User: The target is a DUF4296 domain-containing protein from Cytophagales: MKKTIFFFVFVIGVISCGDDKAPPYLLSEDEMVGVMVDIHMAEGMASSLPVSYDSSKKLYPLFESRVFEKHQVTDTTYTKSLEFYLRDTEKMKELYGRVIDSLNVKEKIGQEED

The starting binder is a nanobody: QVQLVESGGGLVQAGGSLRLSCAASGFLSDDIVMAWYRQAPGKQRELVAAIDTDGSTVYADFVKGRFTISRGNAKNTVYLQMNSLSVEDTAVYYCATFEFGPDMPINPYWGQGTQVTVSS

Backbone model:
Amino acid sequence: MKKTIFFFVFVIGVISCGDDKAPPYLLSEDEMVGVMVDIHMAEGMASSLPVSYDSSKKLYPLFESRVFEKHQVTDTTYTKSLEFYLRDTEKMKELYGRVIDSLNVKEKIGQEED
Amino acid sequence: QVQLVESGGGLVQAGGSLRLSCAASGFLSDDIVMAWYRQAPGKQRELVAAIDTDGSTVYADFVKGRFTISRGNAKNTVYLQMNSLSVEDTAVYYCATFEFGPDMPINPYWGQGTQVTVSS
Repeated sequence: MKKTIFFFVFVIGVISCGDDKAPPYLLSEDEMVGVMVDIHMAEGMASSLPVSYDSSKKLYPLFESRVFEKHQVTDTTYTKSLEFYLRDTEKMKELYGRVIDSLNVKEKIGQEED
Repeated sequence: QVQLVESGGGLVQAGGSLRLSCAASGFLSDDIVMAWYRQAPGKQRELVAAIDTDGSTVYADFVKGRFTISRGNAKNTVYLQMNSLSVEDTAVYYCATFEFGPDMPINPYWGQGTQVTVSS
């Protein structure tokens, strides 16, 4: 597969041998947005509890662990993916825009149910 | 729907021990973080300890090895073993649960609380 496709592309497409393949650890854009939405919701829940600030900080790592388990990702994979996407500020603004849009839709649905 | 029943509070002398229990029911999933909080008069409610389904725990700094949170064989029961109690531990102790749904955020539920009073 990849050797044949890479060789075929090299022969046909360009003289240069550059290949900007995503690293094998990289979460797709859709996966990244999904995890980020849930991370923001977990952060929001922890900070909204009627408790001391220190209590919210102590609890949050457990919530974060649950987000990673839900998405079947590791902390390391998420962190490395975030670092990769942060290298391109315009890409990161796009992903974060999608996160904000998703959070706004969830908030609006909750308000209409009330 | 969700019900949390605390027990085990009471009056104890300083240096003594108490064991708090909380039984939870009515959750849609087994994916629940369970916790103990406490509130003294005029103070904010503060985390004492929390435990995840995999046994991972967190403790407030003031606990420093004196208290131990644990889960019962049924994962919907949580205990707080409180040793070396002092007057500063006097508070209402609340059981709390955080159920993880398909949509975050986590749904928080609170018990009615159980009084712990430590006399000197």

Where do they meet?

Advisor: On a mostly helical surface. Binder F98, F100, I106 and P108 in CDR3 cover a hydrophobic patch formed by target M45, L49, L59 and F63. Binder D31 and D52 form salt bridges with target R66, while the framework rests against target V51, S52, S55 and K58. Numbering is sequential along each chain, not an antibody scheme. Every structure and binding outcome here comes from computation rather than experiment.

User: Does binding survive V58D with I106F intact?

Advisor: No, it is predicted to weaken sharply. Binder V58 in CDR2 originally lies against target L62, and binder I106 against target M45 and F63. The variant cannot be placed reliably. A charge beside leucine or an oversized ring could each be responsible.

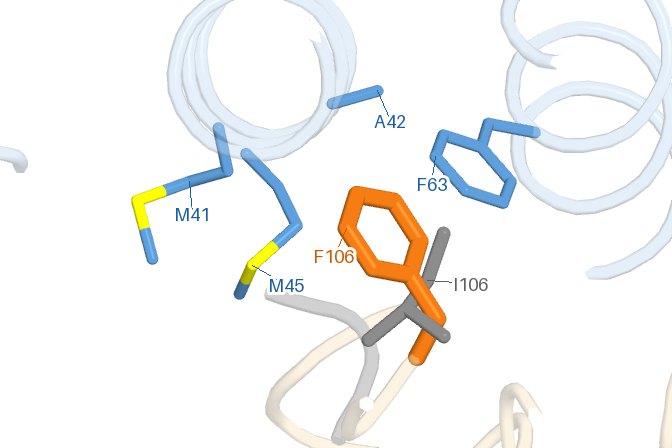
Binder I106F, with the old side chain gray, the new one orange, and target M41, A42, M45 and F63 blue. Each close-up shows one of several predicted models, with close polar atoms joined by dashes; the text follows the consensus of the predictions, so the two can differ.

User: What's L28K with N107S likely to do to binding?

Advisor: Likely enhance it. Neither binder position, in CDR1 and CDR3 respectively, touches the target consistently before or after, so contacts don't explain the gain. Both mutations enter the running best.

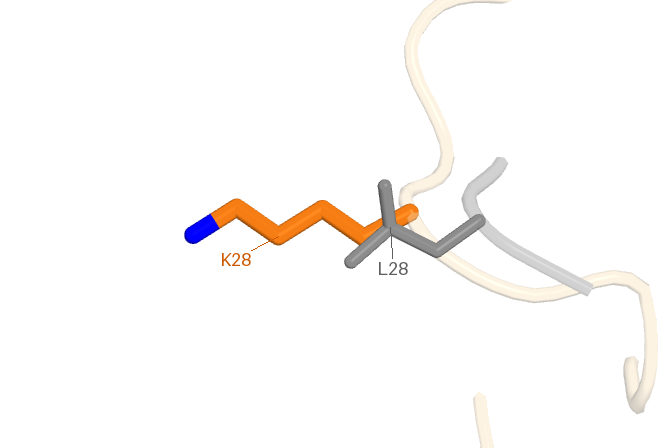
Binder L28K, with no target residue near enough to draw.

User: Tell me whether the A50L, I106N variant gains or loses affinity for the target.

Advisor: It loses much of its predicted affinity. Binder L50 in CDR2 reaches target L62, which alanine only grazes. But binder I106 covers target A42, M45 and F63, whereas asparagine just brushes M45. A polar amide probably suits that patch poorly, though crowding from the leucine may contribute.

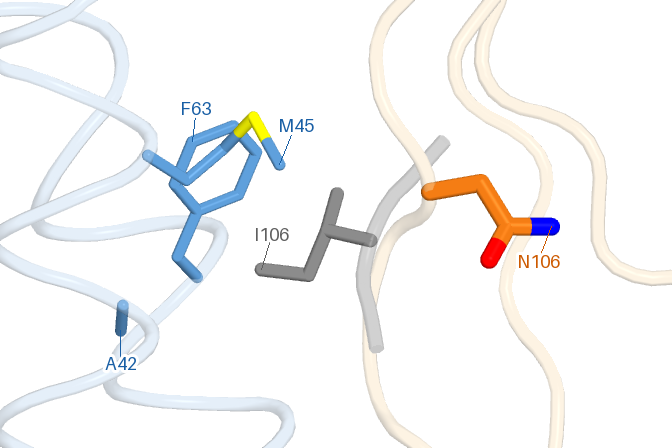
Binder I106N beside target A42, M45 and F63.

User: Following T53Y and F100Q, how does the binder compare with the running best?

Advisor: It is predicted to bind far worse, with no dependable pose. Beforehand, binder T53 in CDR2 hydrogen-bonds to target R66, and binder F100 lies against target F63 and R66. Both contacts are at risk, so neither mutation can be singled out.

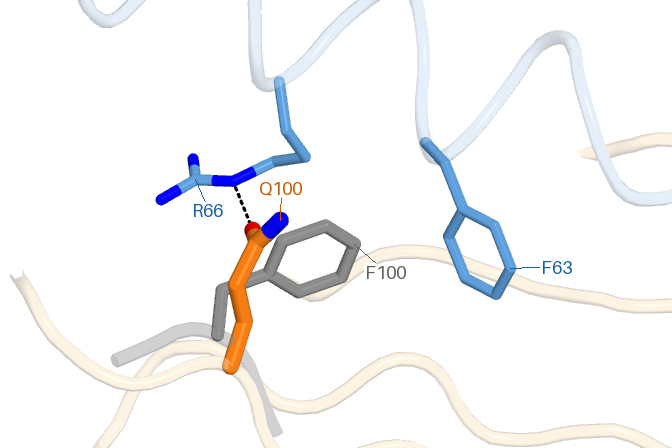
Binder F100Q beside target F63 and R66.

User: Does binding survive D31A with I51P?

Advisor: No, modelled binding falls steeply, and the placement is uncertain. Alanine cannot keep the salt bridge from binder D31 in CDR1 to target R66. Binder I51 hardly meets target L62, but proline could distort the strand leading into the CDR2 loop.

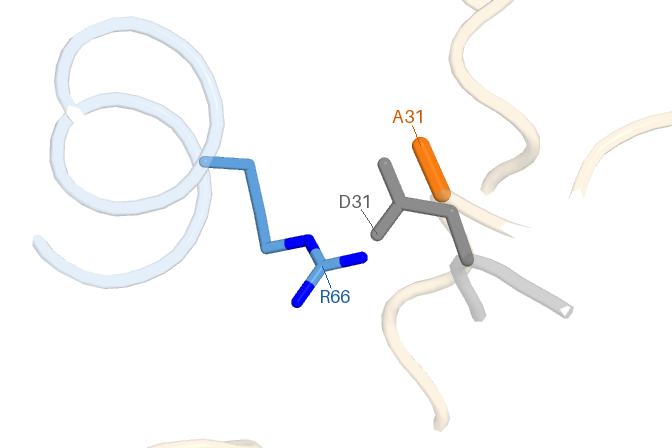
Binder D31A beside target R66.

User: What are Y59R and F100W likely to do to binding?

Advisor: Likely diminish it. Binder position 59 in CDR2 only skims target K58 either way. Tryptophan keeps the contacts of binder F100 with target F63 and R66, and binder W110 adds one with target P50, so the contacts leave this loss unexplained.

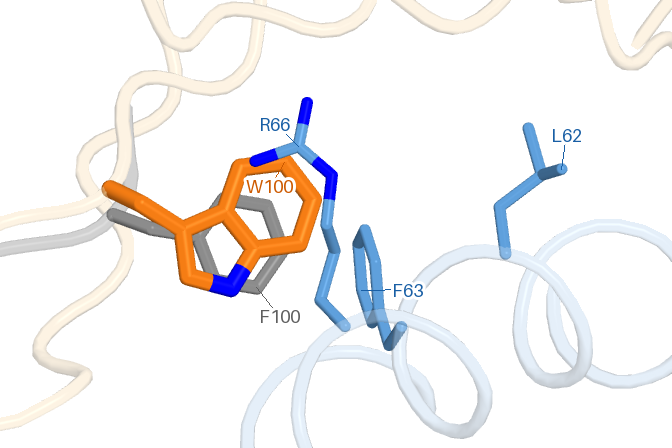
Binder F100W among target L62, F63 and R66.

User: Tell me whether the D31E, D52F variant gains or loses affinity.

Advisor: It loses heavily in the prediction, and no trustworthy pose emerges. Both binder aspartates pair with target R66 in the running best. Glutamate keeps the charge but lengthens the reach, while phenylalanine swaps charge for bulk, so together they plausibly disrupt that pairing.

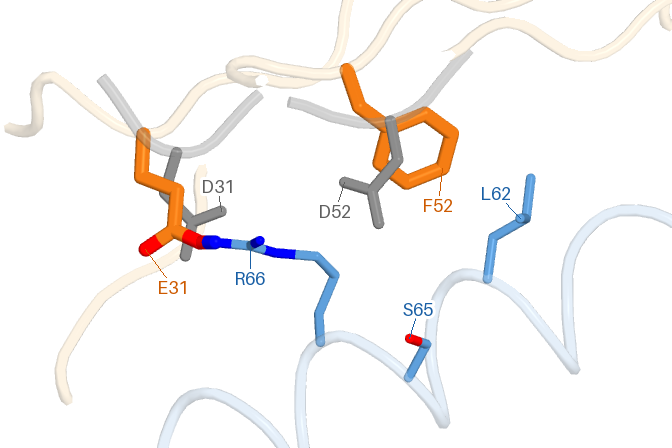
Binder D52F and D31E near target L62, S65 and R66.

User: Following I106V and P108A, how does binding compare with the running best?

Advisor: It is computed to be much weaker. Both binder positions still touch target M45, but 106 loses target A42 and F63, and 108 loses target L49. Trimming both side chains may leave too little of the hydrophobic patch covered.

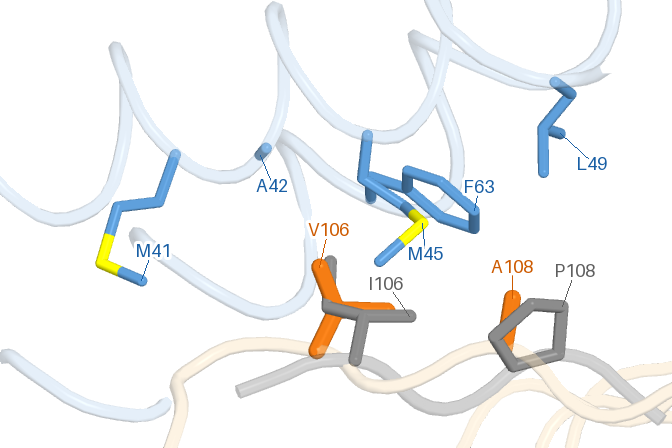
Binder I106V and P108A with target M41, A42, M45, L49 and F63.

User: Does binding come through I51P and D52A intact?

Advisor: No, it is expected to weaken greatly, with no reliable placement. Alanine removes the charge that pairs binder D52 with target R66. Binder I51 has little direct contact to lose, so any harm from proline probably comes through the backbone.

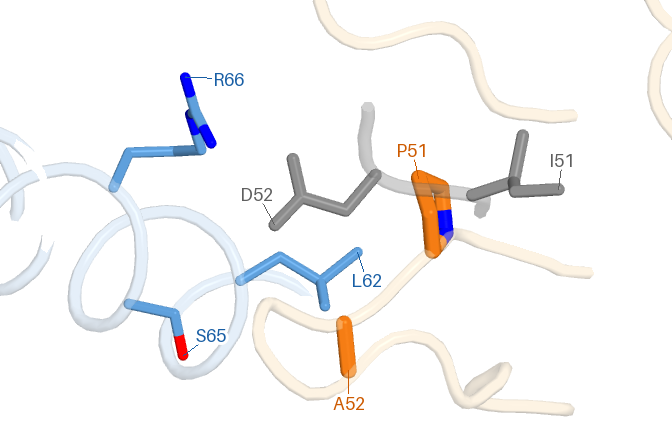
Binder D52A and I51P laid onto the earlier design's pose, with target L62, S65 and R66.

User: What's T53R with G101R likely to do to binding?

Advisor: Likely enhance it, and both join the running best. Binder R101 in CDR3 forms a salt bridge with target E113, where glycine has no lasting contact, and binder K28 now pairs with that glutamate too. Binder R53 trades a hydrogen bond to target R66 for a like charge beside it. The new bridges may outweigh that repulsion, but the mutations aren't tested separately.

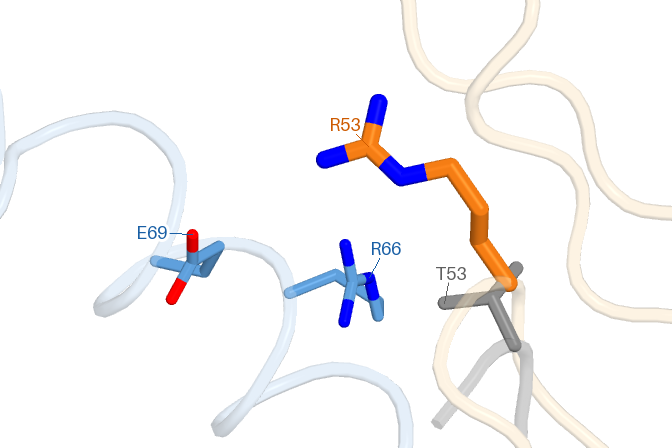
Binder T53R near target R66 and E69.

User: Tell me whether the R53E, F100Y variant gains or loses affinity.

Advisor: It loses predicted affinity. Binder E53 removes the like charge but scarcely reaches target R66. Binder Y100 hydrogen-bonds to target D38 and lies against R66, V67 and K70, giving up phenylalanine's contact with target F63. Leaving that ring may matter, as may the lost bridge between binder K28 and target E113.

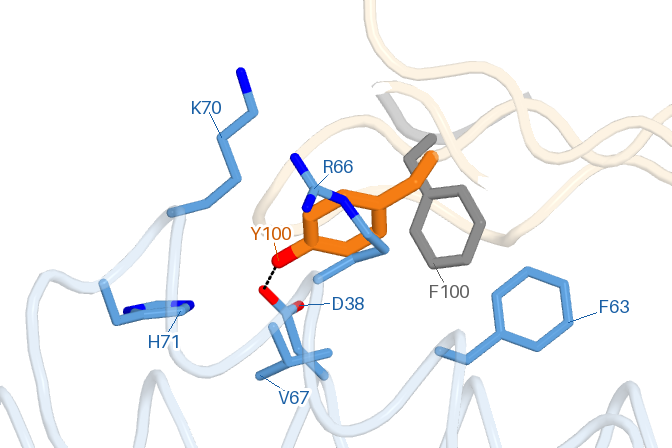
Binder F100Y with target D38, F63, R66, V67, K70 and H71.

User: Following D52N and R101N, how does the binder compare with the running best?

Advisor: It is modelled to bind worse. Binder N52 still touches target L62 and R66 and hydrogen-bonds to S65, but the salt bridge is gone. Binder N101 lets go of target E113. Neutral amides seem poor substitutes for these charges, even with binder R53 now pairing with target E69.

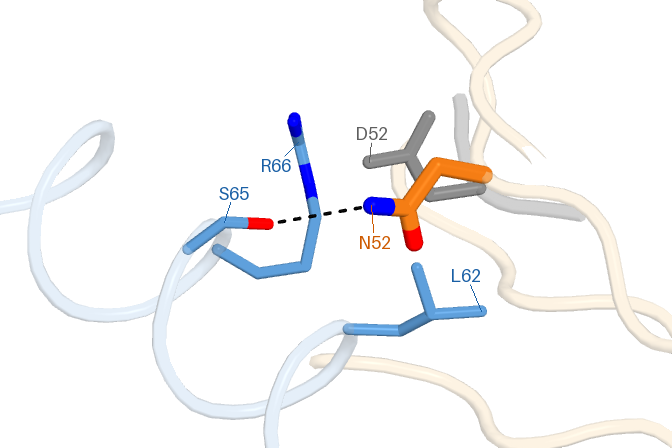
Binder D52N beside target L62, S65 and R66.

User: Does binding survive A50Y with S56L intact?

Advisor: No, the predicted loss is large. In CDR2, binder Y50 presses against target L59 and L62, which alanine only grazes, while position 56 loses its faint touch on target L62. Binder V33 and D52 stop packing against target R66, suggesting that the bulky ring may displace its neighbours.

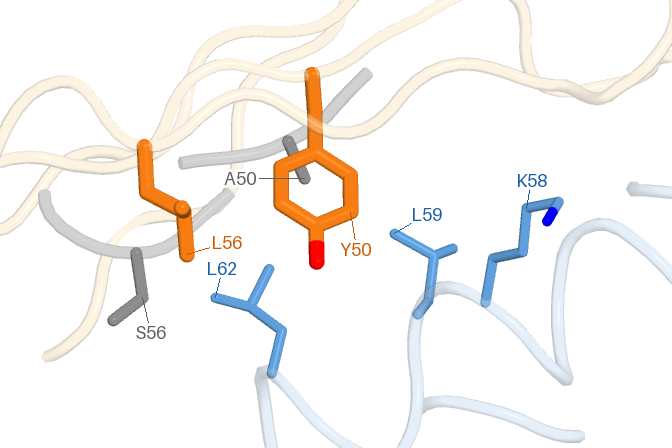
Binder A50Y and S56L near target K58, L59 and L62.

User: What's S56K with P108A likely to do to binding?

Advisor: Likely improve it, and both carry forward. Binder K56 lies along target L62 and S65, where serine hardly reaches L62. Lysine's long hydrocarbon stem may supply useful packing, though its effect isn't isolated. Binder A108 keeps target M45, proline's only packing partner at this stage.

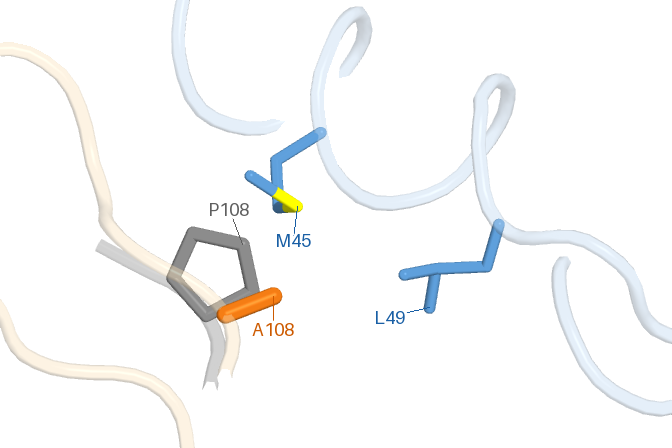
Binder P108A beside target M45 and L49.

User: Tell me whether the V58P, F100I variant gains or loses affinity.

Advisor: It loses a great deal of computed affinity. Binder P58 still meets target L62, and binder I100 keeps target F63 but no longer reaches R66. Isoleucine lacks a flat face to lay against arginine, and proline may strain CDR2; either could contribute.

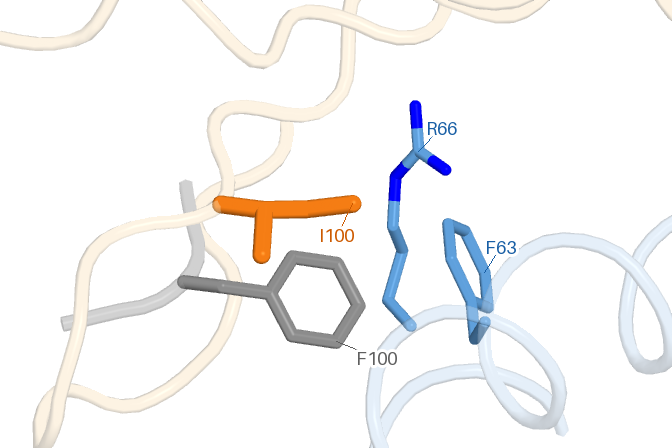
Binder F100I beside target F63 and R66.

User: Following D31M and F98R, how does binding compare with the running best?

Advisor: It is predicted to be far weaker, without a credible pose. Methionine cannot replace the salt bridge from binder D31 to target R66. Binder F98 nestles among target M45, L49, L59 and F63, where burying arginine's charge is probably costly.

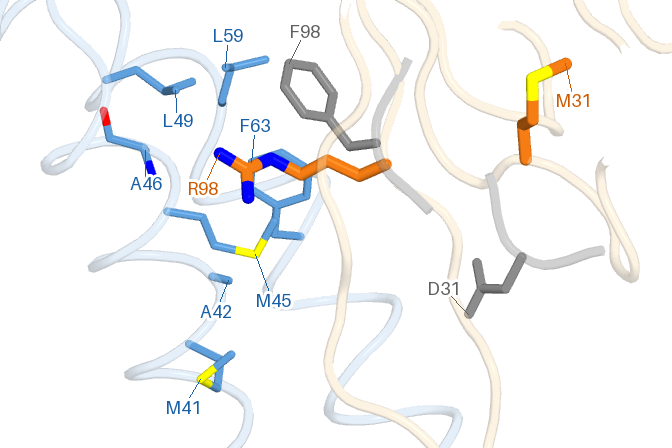
Binder F98R and D31M with target M41, A42, M45, A46, L49, L59 and F63.

User: Does binding survive R53K with Y59R intact?

Advisor: Yes, predicted binding is about the same, and the running best stays. Binder K53 packs against target R66 while remaining a like charge, and binder position 59 still only skims target K58. This hints that F100W is the costlier partner in the earlier Y59R variant, although the backgrounds differ.

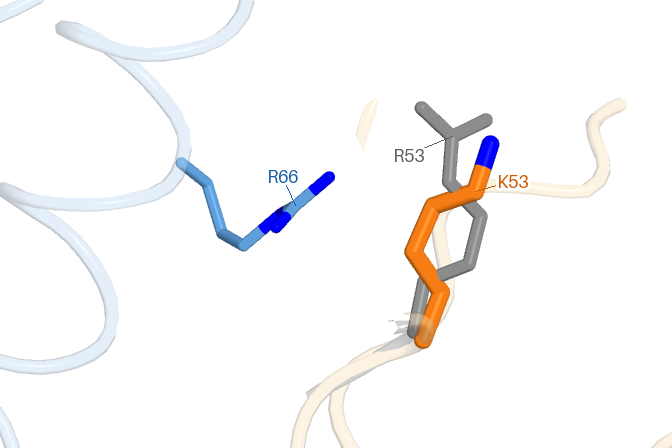
Binder R53K beside target R66.

User: What's T57V with F98R likely to do to binding?

Advisor: Likely diminish it greatly. Binder position 57 in CDR2 just brushes target L62 either way. Binder R98 gives up phenylalanine's hydrophobic partners and hydrogen-bonds to the backbone of target M41 and A42. The pose shifts, and the salt bridges to target E113 and K106 disappear. F98R is the likelier cause, since both variants carrying it fare badly.

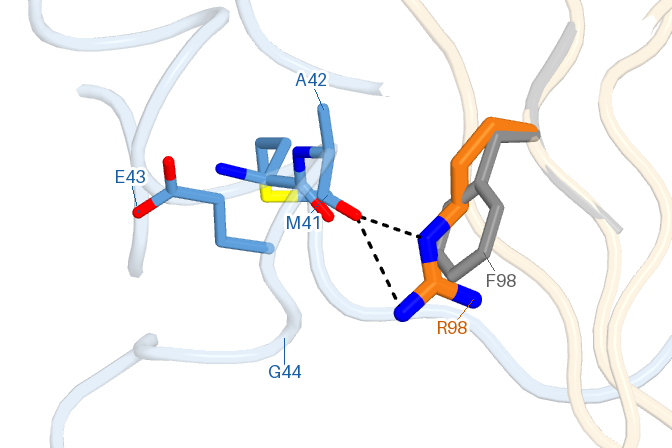
Binder F98R, with the old binder laid onto the new pose, near target M41, A42, E43 and G44.

User: Which design is best overall?

Advisor: The one carrying L28K, T53R, S56K, G101R, N107S and P108A. It is predicted to bind far better than the start, with a confidently modelled interface.

Its sequence is: QVQLVESGGGLVQAGGSLRLSCAASGFKSDDIVMAWYRQAPGKQRELVAAIDRDGKTVYADFVKGRFTISRGNAKNTVYLQMNSLSVEDTAVYYCATFEFRPDMPISAYWGQGTQVTVSS

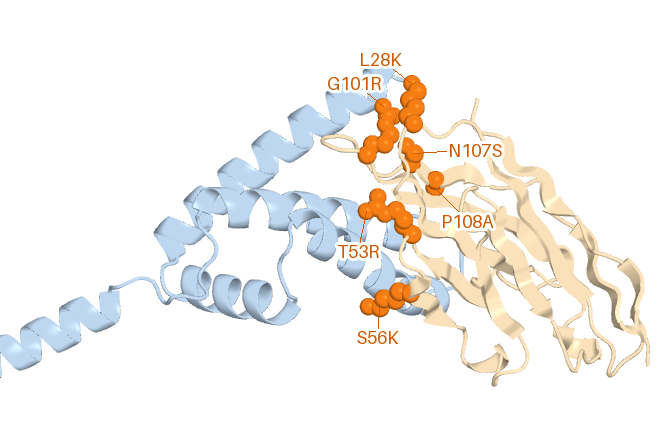
The final complex, with the target pale blue, the binder pale orange, and side chains that differ from the start as orange spheres.

User: What does this target want from a binder?

Advisor: The predictions favor a hydrophobic centre bordered by matched charges, though paired mutations make each position's role an inference. At the centre, they favor binder F98 among target M45, L49, L59 and F63, binder F100 spanning target F63 and R66, and binder I106 on target A42 and M45. Alanine can suffice at binder position 108.

Around that centre, they favor binder aspartates at 31, 52 and 54 for target R66, at 61 for target K58 and at 103 for target K106, plus binder R101 for target E113. Binder K56 and V58 cover target L62, and binder position 53 accepts arginine or lysine. Framework Y37, Q44, R45, L47 and W110 hold the target stretch from V51 to L59, but no variant tests them.

The predictions disfavor polar or charged replacements in the hydrophobic centre, other rings at binder position 100, bulk at 50, prolines at 51 or 58, and removing the charges at 31 or 52 that meet target R66.